The target, an IPExxxVDY family protein from Bacteroidota: MGVKKHKLELAIEEDFCLLGVVADEPDYKLCWLINHALDMNFEKQDELQLFHSKLDEEQVFSNFSYHDQDALITFRIIRNRSENGYFLDELKNIDFLIHIQGDITTTRINSFMQAVGALEPVRMCVPSDLSRIKNKERLMLW

The starting design, a 64-residue minibinder: NPLTLEELTEEALTEFMAAFSELPGVEDPENEHSEEEYAEIEALAMENFPRFLEKHLARKRRAQ

Structure prediction before any mutation:
């Protein structure tokens, strides 16, 4: 009961939160737009190379990150689709995941989420309920 | 033939719900939500769908 009332606060209690994004642009353009609109510096990182046991295949996902040294928050934008599946299998209609970790508050997350959702190519940016994700270990690589 | 506004709205709602239902756990047959939890999920949808629809319509105009 109280746990469901705290969807964003539940993400904070686990030292990170997760946003789902539906957008019409590729990862590098989304990151460019966020950098300019929000005065951030997302930079491309090494791709995440992960084994999917049920597919018996390696999967590769694009990965961008930005560390805010003053706020002590790390943001990561991960493409949810690869050539052979999804980063999170439960989220088949979600294009990007934004992983936000560190000294986070509901005010900061809500402000960021609303600013990303206001970007023209972003159709939707809303919180993800982590209790519904079965393979949470993919979200704990950092 | 171009879609009517009603058809475009129905298309947008279908696409919105396909993605939105995956994120805050809207439809999980193994887990019941309280009345208050459903109200919060509905409020989030009401907050986000108008913008989604507006962008959907704008994208359709550009596709001409």
């Amino acid at each position: 009961m109280g746990v469901k009332k705290h969807k964003l606060e539940l993400a904070i209690e686990e030292d990170f939160c997760l946003l789902g994004v539906v957008a019409d642009e590729p990862d590098y353009k989304l990151c460019w737009l966020i950098n300019h609109a929000l005065d951030m510096n997302f930079e491309k990182q090494d791709e995440l190379q992960l084994f999917h046991s049920k597919l018996d295949e390696e999967q590769v996902f694009s990965n961008f990150s930005y560390h805010d040294q003053d706020a002590l928050i790390t943001f990561r934008i991960i493409r949810n689709r690869s050539e052979n599946g999804y980063f999170l299998d439960e989220l088949k209609n979600i294009d990007f995941l934004i992983h936000i970790q560190g000294d986070i508050t509901t005010t900061r997350i809500n402000s960021f989420m609303q600013a990303v959702g206001a970007l023209e190519p972003v159709r939707m940016c809303v919180p993800s309920d982590l209790s519904r994700i079965k393979n949470k270990e993919r979200l704990m690589l950092w | 033939n171009p879609l009517t506004l009603e058809e475009l709205t129905e298309e947008a709602l279908t696409e919105f719900m396909a993605a939105f239902s995956e994120l805050p756990g809207v439809e999980d047959p193994e887990n019941e939500h309280s009345e208050e939890e459903y109200a919060e999920i509905e409020a989030l949808a009401m907050e986000n769908f108008p913008r989604f629809l507006e962008k959907h319509l704008a994208r359709k105009r550009r596709a001409q």

The site centres on a target strand running from Arg123 to Pro127. The binder's first helix lies against it and reaches the target loop spanning Leu91 to Ile94. Its second helix meets target Gly117, Glu120 and Asp24, and the loop joining the helices passes target Arg132. All structures and outcomes here are model predictions, not experimental measurements. Each round edits the best design so far, which I'll call the incumbent.

Round 1 pairs T9I with H33F. Binder Thr9, in the first helix, has no lasting target contact, while His33, in the loop, hydrogen-bonds to target Arg132. The model predicts improved binding, and both swaps carry forward. Ile9 stays off the interface, and Phe33 rests against Arg132. Binder Asp28 and Glu30 gain salt bridges to target Lys134, and the binder's backbone gains a hydrogen bond from Glu32 to Arg132 while losing one from Pro24 to target Lys7. The ring may help settle the loop, though this round cannot separate the swaps.

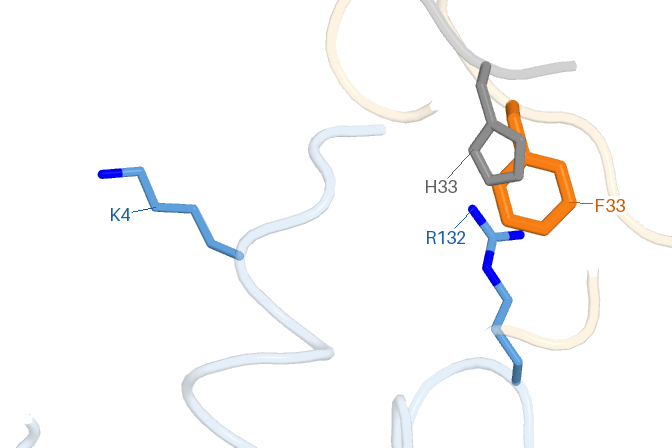
H33F beside target Lys4 and Arg132, with the old side chain gray, the new one orange and target residues blue. Dashes in these pictures mark polar contacts in a single prediction; the text follows the consensus of the predictions, so the two can differ.

Round 2 is E22Q, in the first helix. Binder Glu22 lies against target Leu91, Lys92 and Asn93, hydrogen-bonding to the backbone of the latter two and to the Asn93 side chain. With E22Q, the binder is predicted to grip better, and it becomes the incumbent. Gln22 keeps the backbone bonds but drops the side-chain one, while binder Leu44 and Phe52 pick up target Val126 and Met124, respectively. The gain may come from that packing, since the local contacts don't explain it.

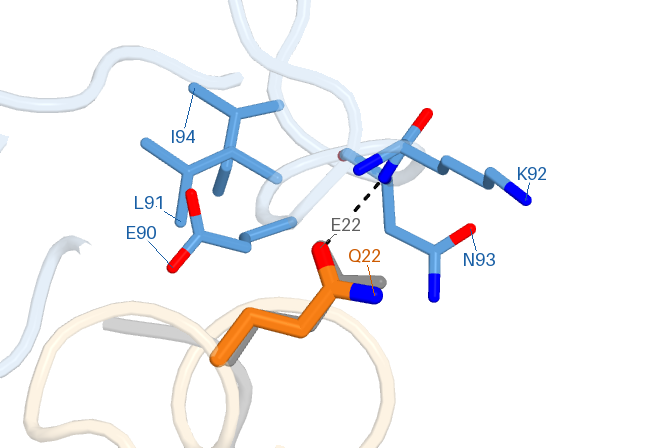
E22Q against the target loop from Glu90 to Ile94.

Round 3 tries R51Y, in the second helix. Binder Arg51 leans on target Gly117 and Ala118 and hydrogen-bonds to the Gly117 backbone. Predicted affinity falls sharply, so Arg51 stays. The model cannot place the variant reliably. A stiff aromatic ring probably can't reproduce arginine's flexible reach to the backbone at the end of this target helix.

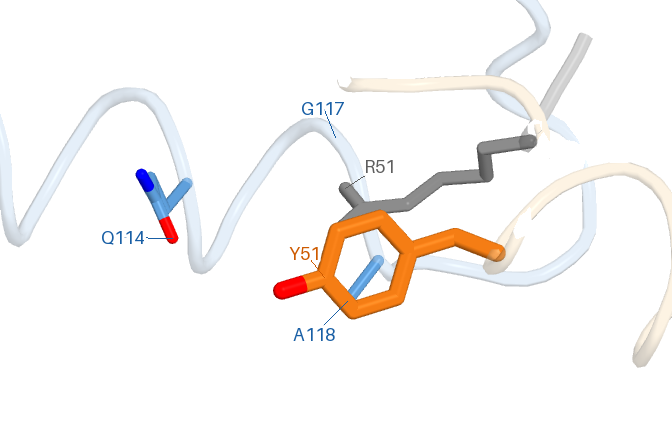
R51Y near target Gln114, Gly117 and Ala118.

Round 4 makes A19K. Binder Ala19 sits in the first helix, touching target Met124. Modelled binding is badly impaired, and the swap is dropped. Lys19 finds no stable partner, the binder shifts, and hydrogen bonds from binder Leu23 to target Ser128 and from binder His56 to target Arg123 disappear. A long, charged side chain likely doesn't fit where a methyl group meets methionine.

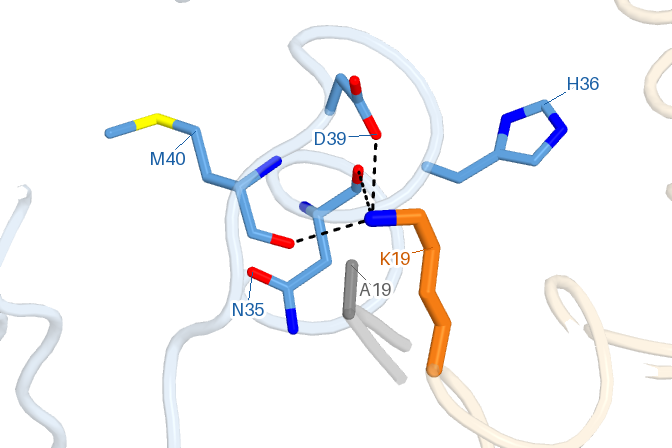
A19K with target Asn35, His36, Asp39 and Met40, the old binder overlaid on the new pose.

Round 5 brings L44R. Binder Leu44, in the second helix, contacts target Val126 and Pro127. This binder is expected to grip far worse, so the incumbent stands. No dependable pose emerges, plausibly because arginine puts a charge against a nonpolar patch, with target Lys7 nearby.

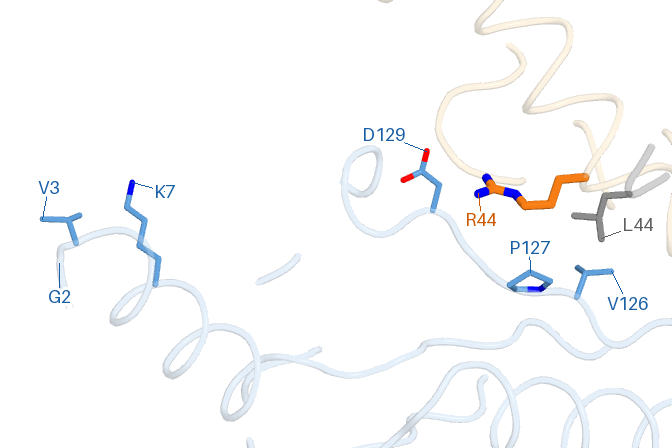
L44R among target Lys7, Val126, Pro127 and Asp129.

Round 6 tests Q22H. Binder Gln22 touches target Leu91 and Asn93 and bonds to the backbone of Lys92 and Asn93. Computed affinity drops steeply, and Gln22 is kept. The variant has no convincing docked arrangement. Histidine can form hydrogen bonds too, but its shorter, stiffer side chain probably can't present them where this loop needs them.

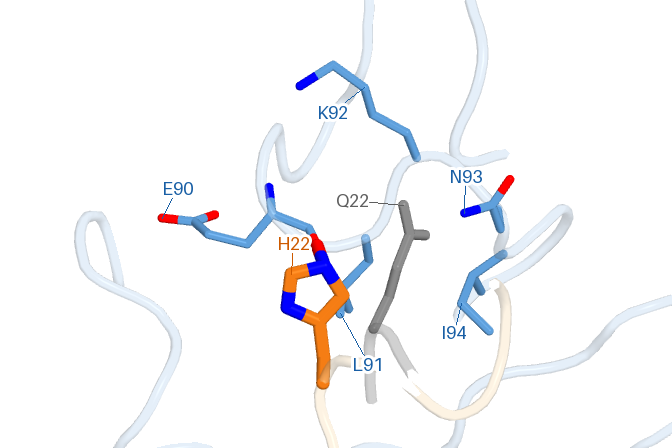
Q22H alongside target residues Glu90 through Ile94.

Round 7 is H56Q. Binder His56, in the second helix, hydrogen-bonds to target Arg123. The model reports severely impaired binding, and the incumbent holds. With the pose uncertain, there are no new contacts to read. My guess is that the ring holds an acceptor in position for the arginine in a way that flexible glutamine doesn't.

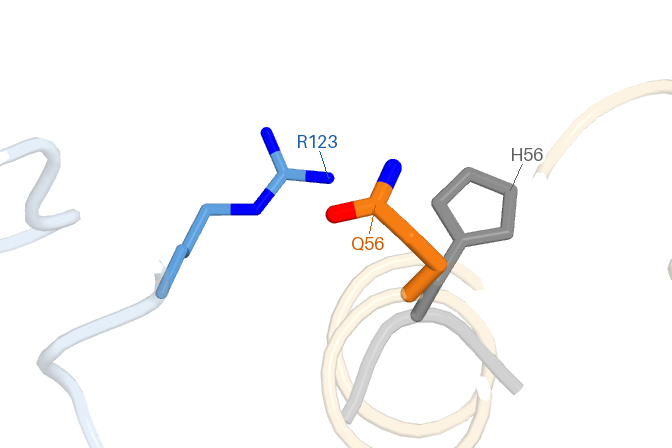
H56Q next to target Arg123, with the variant superposed on the earlier design's pose.

Round 8 combines L44F and R51H. Binder Leu44 covers target Val126 and Pro127, while binder Arg51 engages target Gly117 and Ala118. The predicted grip is far worse, and neither swap survives. The model finds no trustworthy placement. Phenylalanine may be too bulky, or histidine too short to reach the Gly117 backbone, and either or both could be responsible.

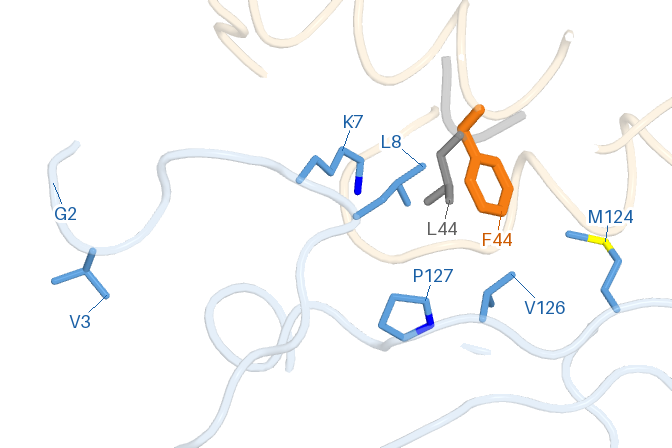
L44F with target Lys7, Leu8, Met124, Val126 and Pro127.

Round 9 couples F16V with K55F. Binder Phe16, in the first helix, sits on target Met124. Binder Lys55, in the second, lies along target Glu120 and hydrogen-bonds to the backbone of Gly117, Leu119 and Val122. Predicted affinity plunges, so both swaps are discarded. The binding mode is unresolved. Valine offers less packing surface, and phenylalanine has no side-chain donor for backbone carbonyls, so both are plausible causes.

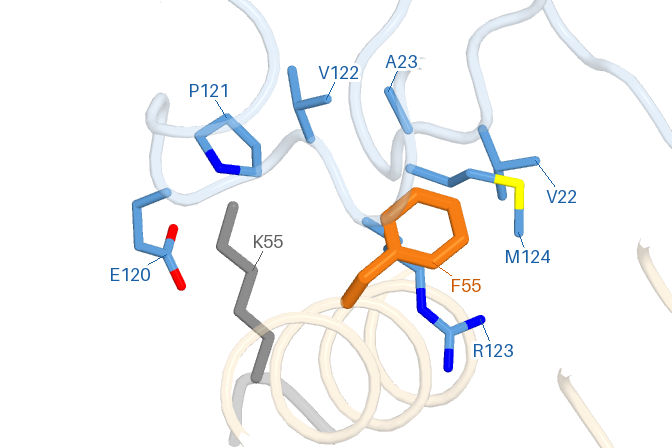
K55F near target Val22, Ala23 and Glu120 through Met124, with the variant laid over the earlier design's pose.

Round 10 tries F33V in the binder loop, where Phe33 rests on target Arg132. The model predicts impaired binding, and Phe33 stays. Val33 only grazes the arginine. The binder also loses its Asp28 salt bridge to target Lys134, along with backbone bonds from its Glu32 and Leu23 to target Arg132 and Ser128. This suggests that a broad, flat face against the arginine matters more than hydrophobicity alone.

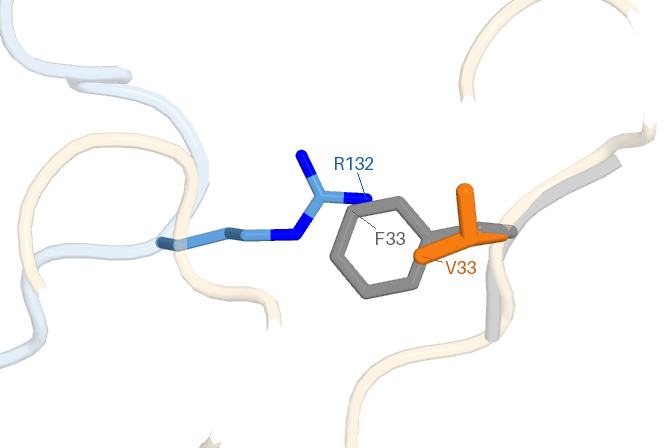
F33V beside target Arg132.

Round 11 makes N31E. Binder Asn31, also in the loop, just brushes target Arg132. With N31E, the modelled grip is worse, and the incumbent remains. Glu31 does form a salt bridge with Arg132, but binder Glu30 loses its bridge to target Lys134, binder Glu32 its backbone bond to Arg132, and binder Phe20 its contact with target Val126. The new ion pair seems to cost more in rearrangement than it returns.

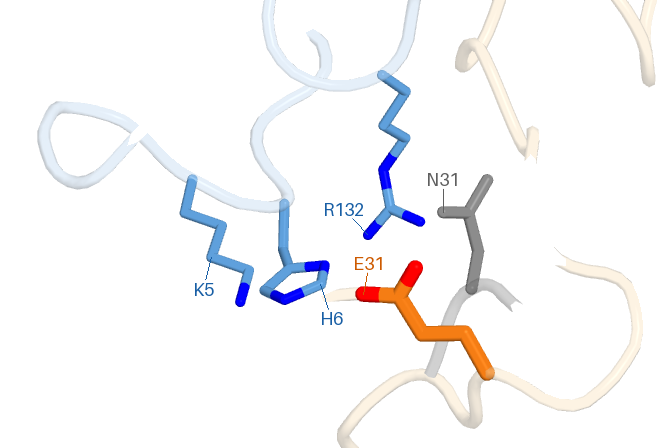
N31E with target Lys5, His6 and Arg132.

Round 12 is P24Q. Binder Pro24, at the end of the first helix, makes only glancing contact with target Asp129 and Arg132. Predicted affinity rises, and this variant takes over as the incumbent. Gln24 hydrogen-bonds to target Lys7 and the Pro127 backbone. Binder Gln22 adds a bond to target Asn93, and binder Asn31 one to the Arg132 backbone. These gains apparently outweigh the costs: binder Ala18 loses its backbone bond to Asn93, binder Phe20 leaves target Met124, and binder Asp28 approaches the similarly charged target Glu90.

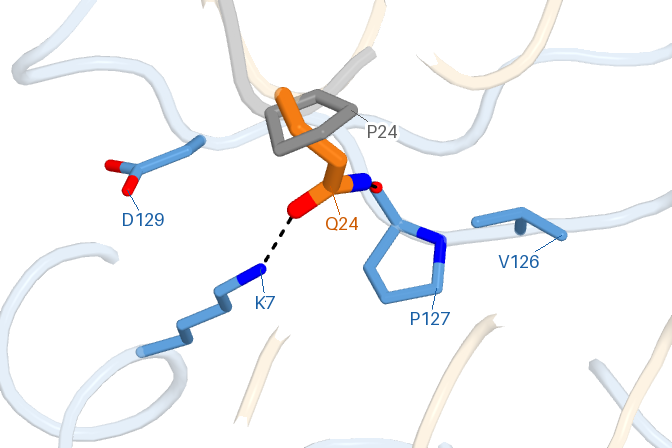
P24Q among target Lys7, Val126, Pro127 and Asp129.

Round 13 puts E15G and L23P into the first helix. Binder Glu15 forms a salt bridge with target Arg123. Binder Leu23 nestles among target Gly20, Leu91, Ile94, Val126 and Ser128, its backbone bonding to Ser128 and Asp129. Computed binding is greatly impaired, and both swaps are rejected. The model settles on no clear complex. Glycine removes the charge, proline removes a backbone NH and leucine's reach, and both tend to destabilize helices, so I can't apportion the blame.

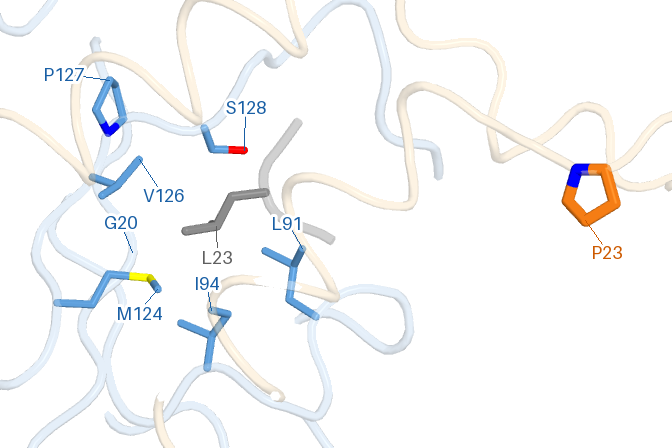
L23P with target Gly20, Leu91, Ile94, Val126 and Ser128, the variant placed on the earlier design's pose.

Round 14 tests Q22E, restoring the starting residue. Binder Gln22 now touches target Leu91 and Asn93 and bonds to the Lys92 and Asn93 backbone as well as the Asn93 side chain. The binder is predicted to grip about the same, so Gln22 stays. Glu22 keeps those bonds and adds contact with Lys92, while binder Ala19 touches Asn93. Glutamine's advantage in round 2 therefore seems to depend on the surrounding design, with the shape the two residues share mattering more than charge.

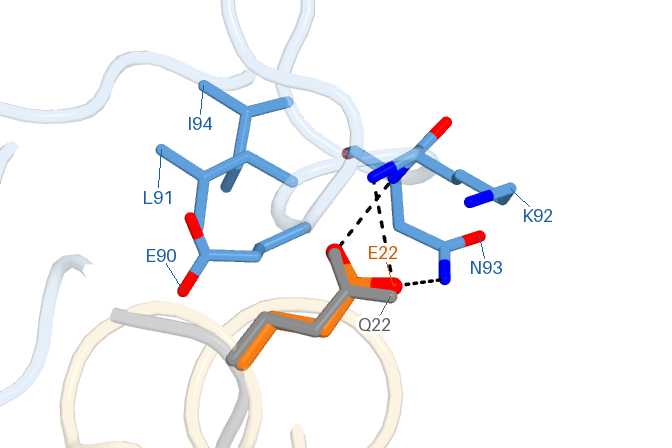
Q22E at the target loop spanning Glu90 to Ile94.

Round 15 brings E32K. Binder Glu32, in the loop, hydrogen-bonds through its backbone to target Arg132. Expected affinity stays level, and the swap isn't adopted. Lys32 makes the same bond, which likely explains why a charge reversal is tolerated. Binder Asn31 loses its bond to the Arg132 backbone, perhaps offset by binder Asp28 moving away from target Glu90.

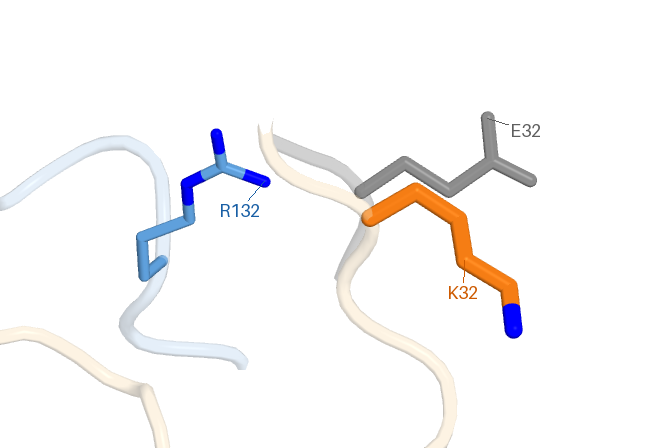
E32K next to target Arg132.

Round 16 tries E47A. Binder Glu47, in the second helix, scarcely reaches target Met1. The model shows essentially unaltered binding, and the incumbent is retained. Ala47 has no persistent target contact, consistent with a position at the fringe of the interface.

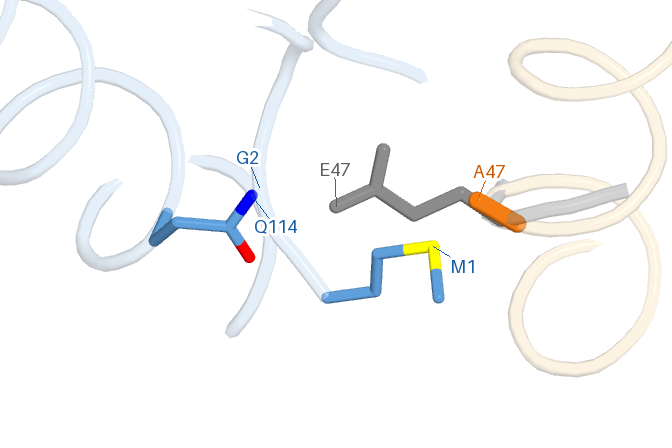
E47A near target Met1, Gly2 and Gln114.

The best design overall comes from round 12 and carries T9I, E22Q, P24Q and H33F. It is predicted to bind far better than the start, and its sequence is: NPLTLEELIEEALTEFMAAFSQLQGVEDPENEFSEEEYAEIEALAMENFPRFLEKHLARKRRAQ

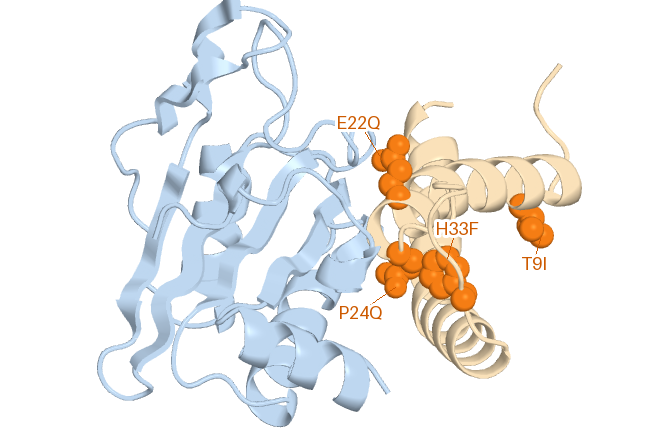
The whole final complex, with the target pale blue, the binder pale orange and side chains that differ from the start as orange spheres.

For this target, the predictions favor a nonpolar centre. That means leucine at binder position 23 among target Leu91, Ile94 and Val126, binder Phe16 and Phe52 and a small Ala19 over target Met124, and binder Leu44 against target Pro127.

Around that centre, they favor polar side chains of particular shapes. Binder position 22 takes glutamine or glutamate for the backbone of target Lys92 and Asn93, and position 24 takes glutamine for target Lys7 and Pro127. Long donors, binder Arg51 and Lys55, serve the backbone around target Gly117. Binder Glu15 and His56 hold target Arg123, and an aromatic ring at position 33 suits target Arg132. Binder Arg59 and Arg62 pair with target Asp24 and Glu120, though no swap tests them.

Binder positions 32 and 47 look tolerant. Elsewhere, the predictions argue against long positive side chains at 19 or 44, histidine at 22, tyrosine at 51, glutamine at 56, valine at 33, and a glutamate at 31 that gains its salt bridge at the expense of the loop's other contacts.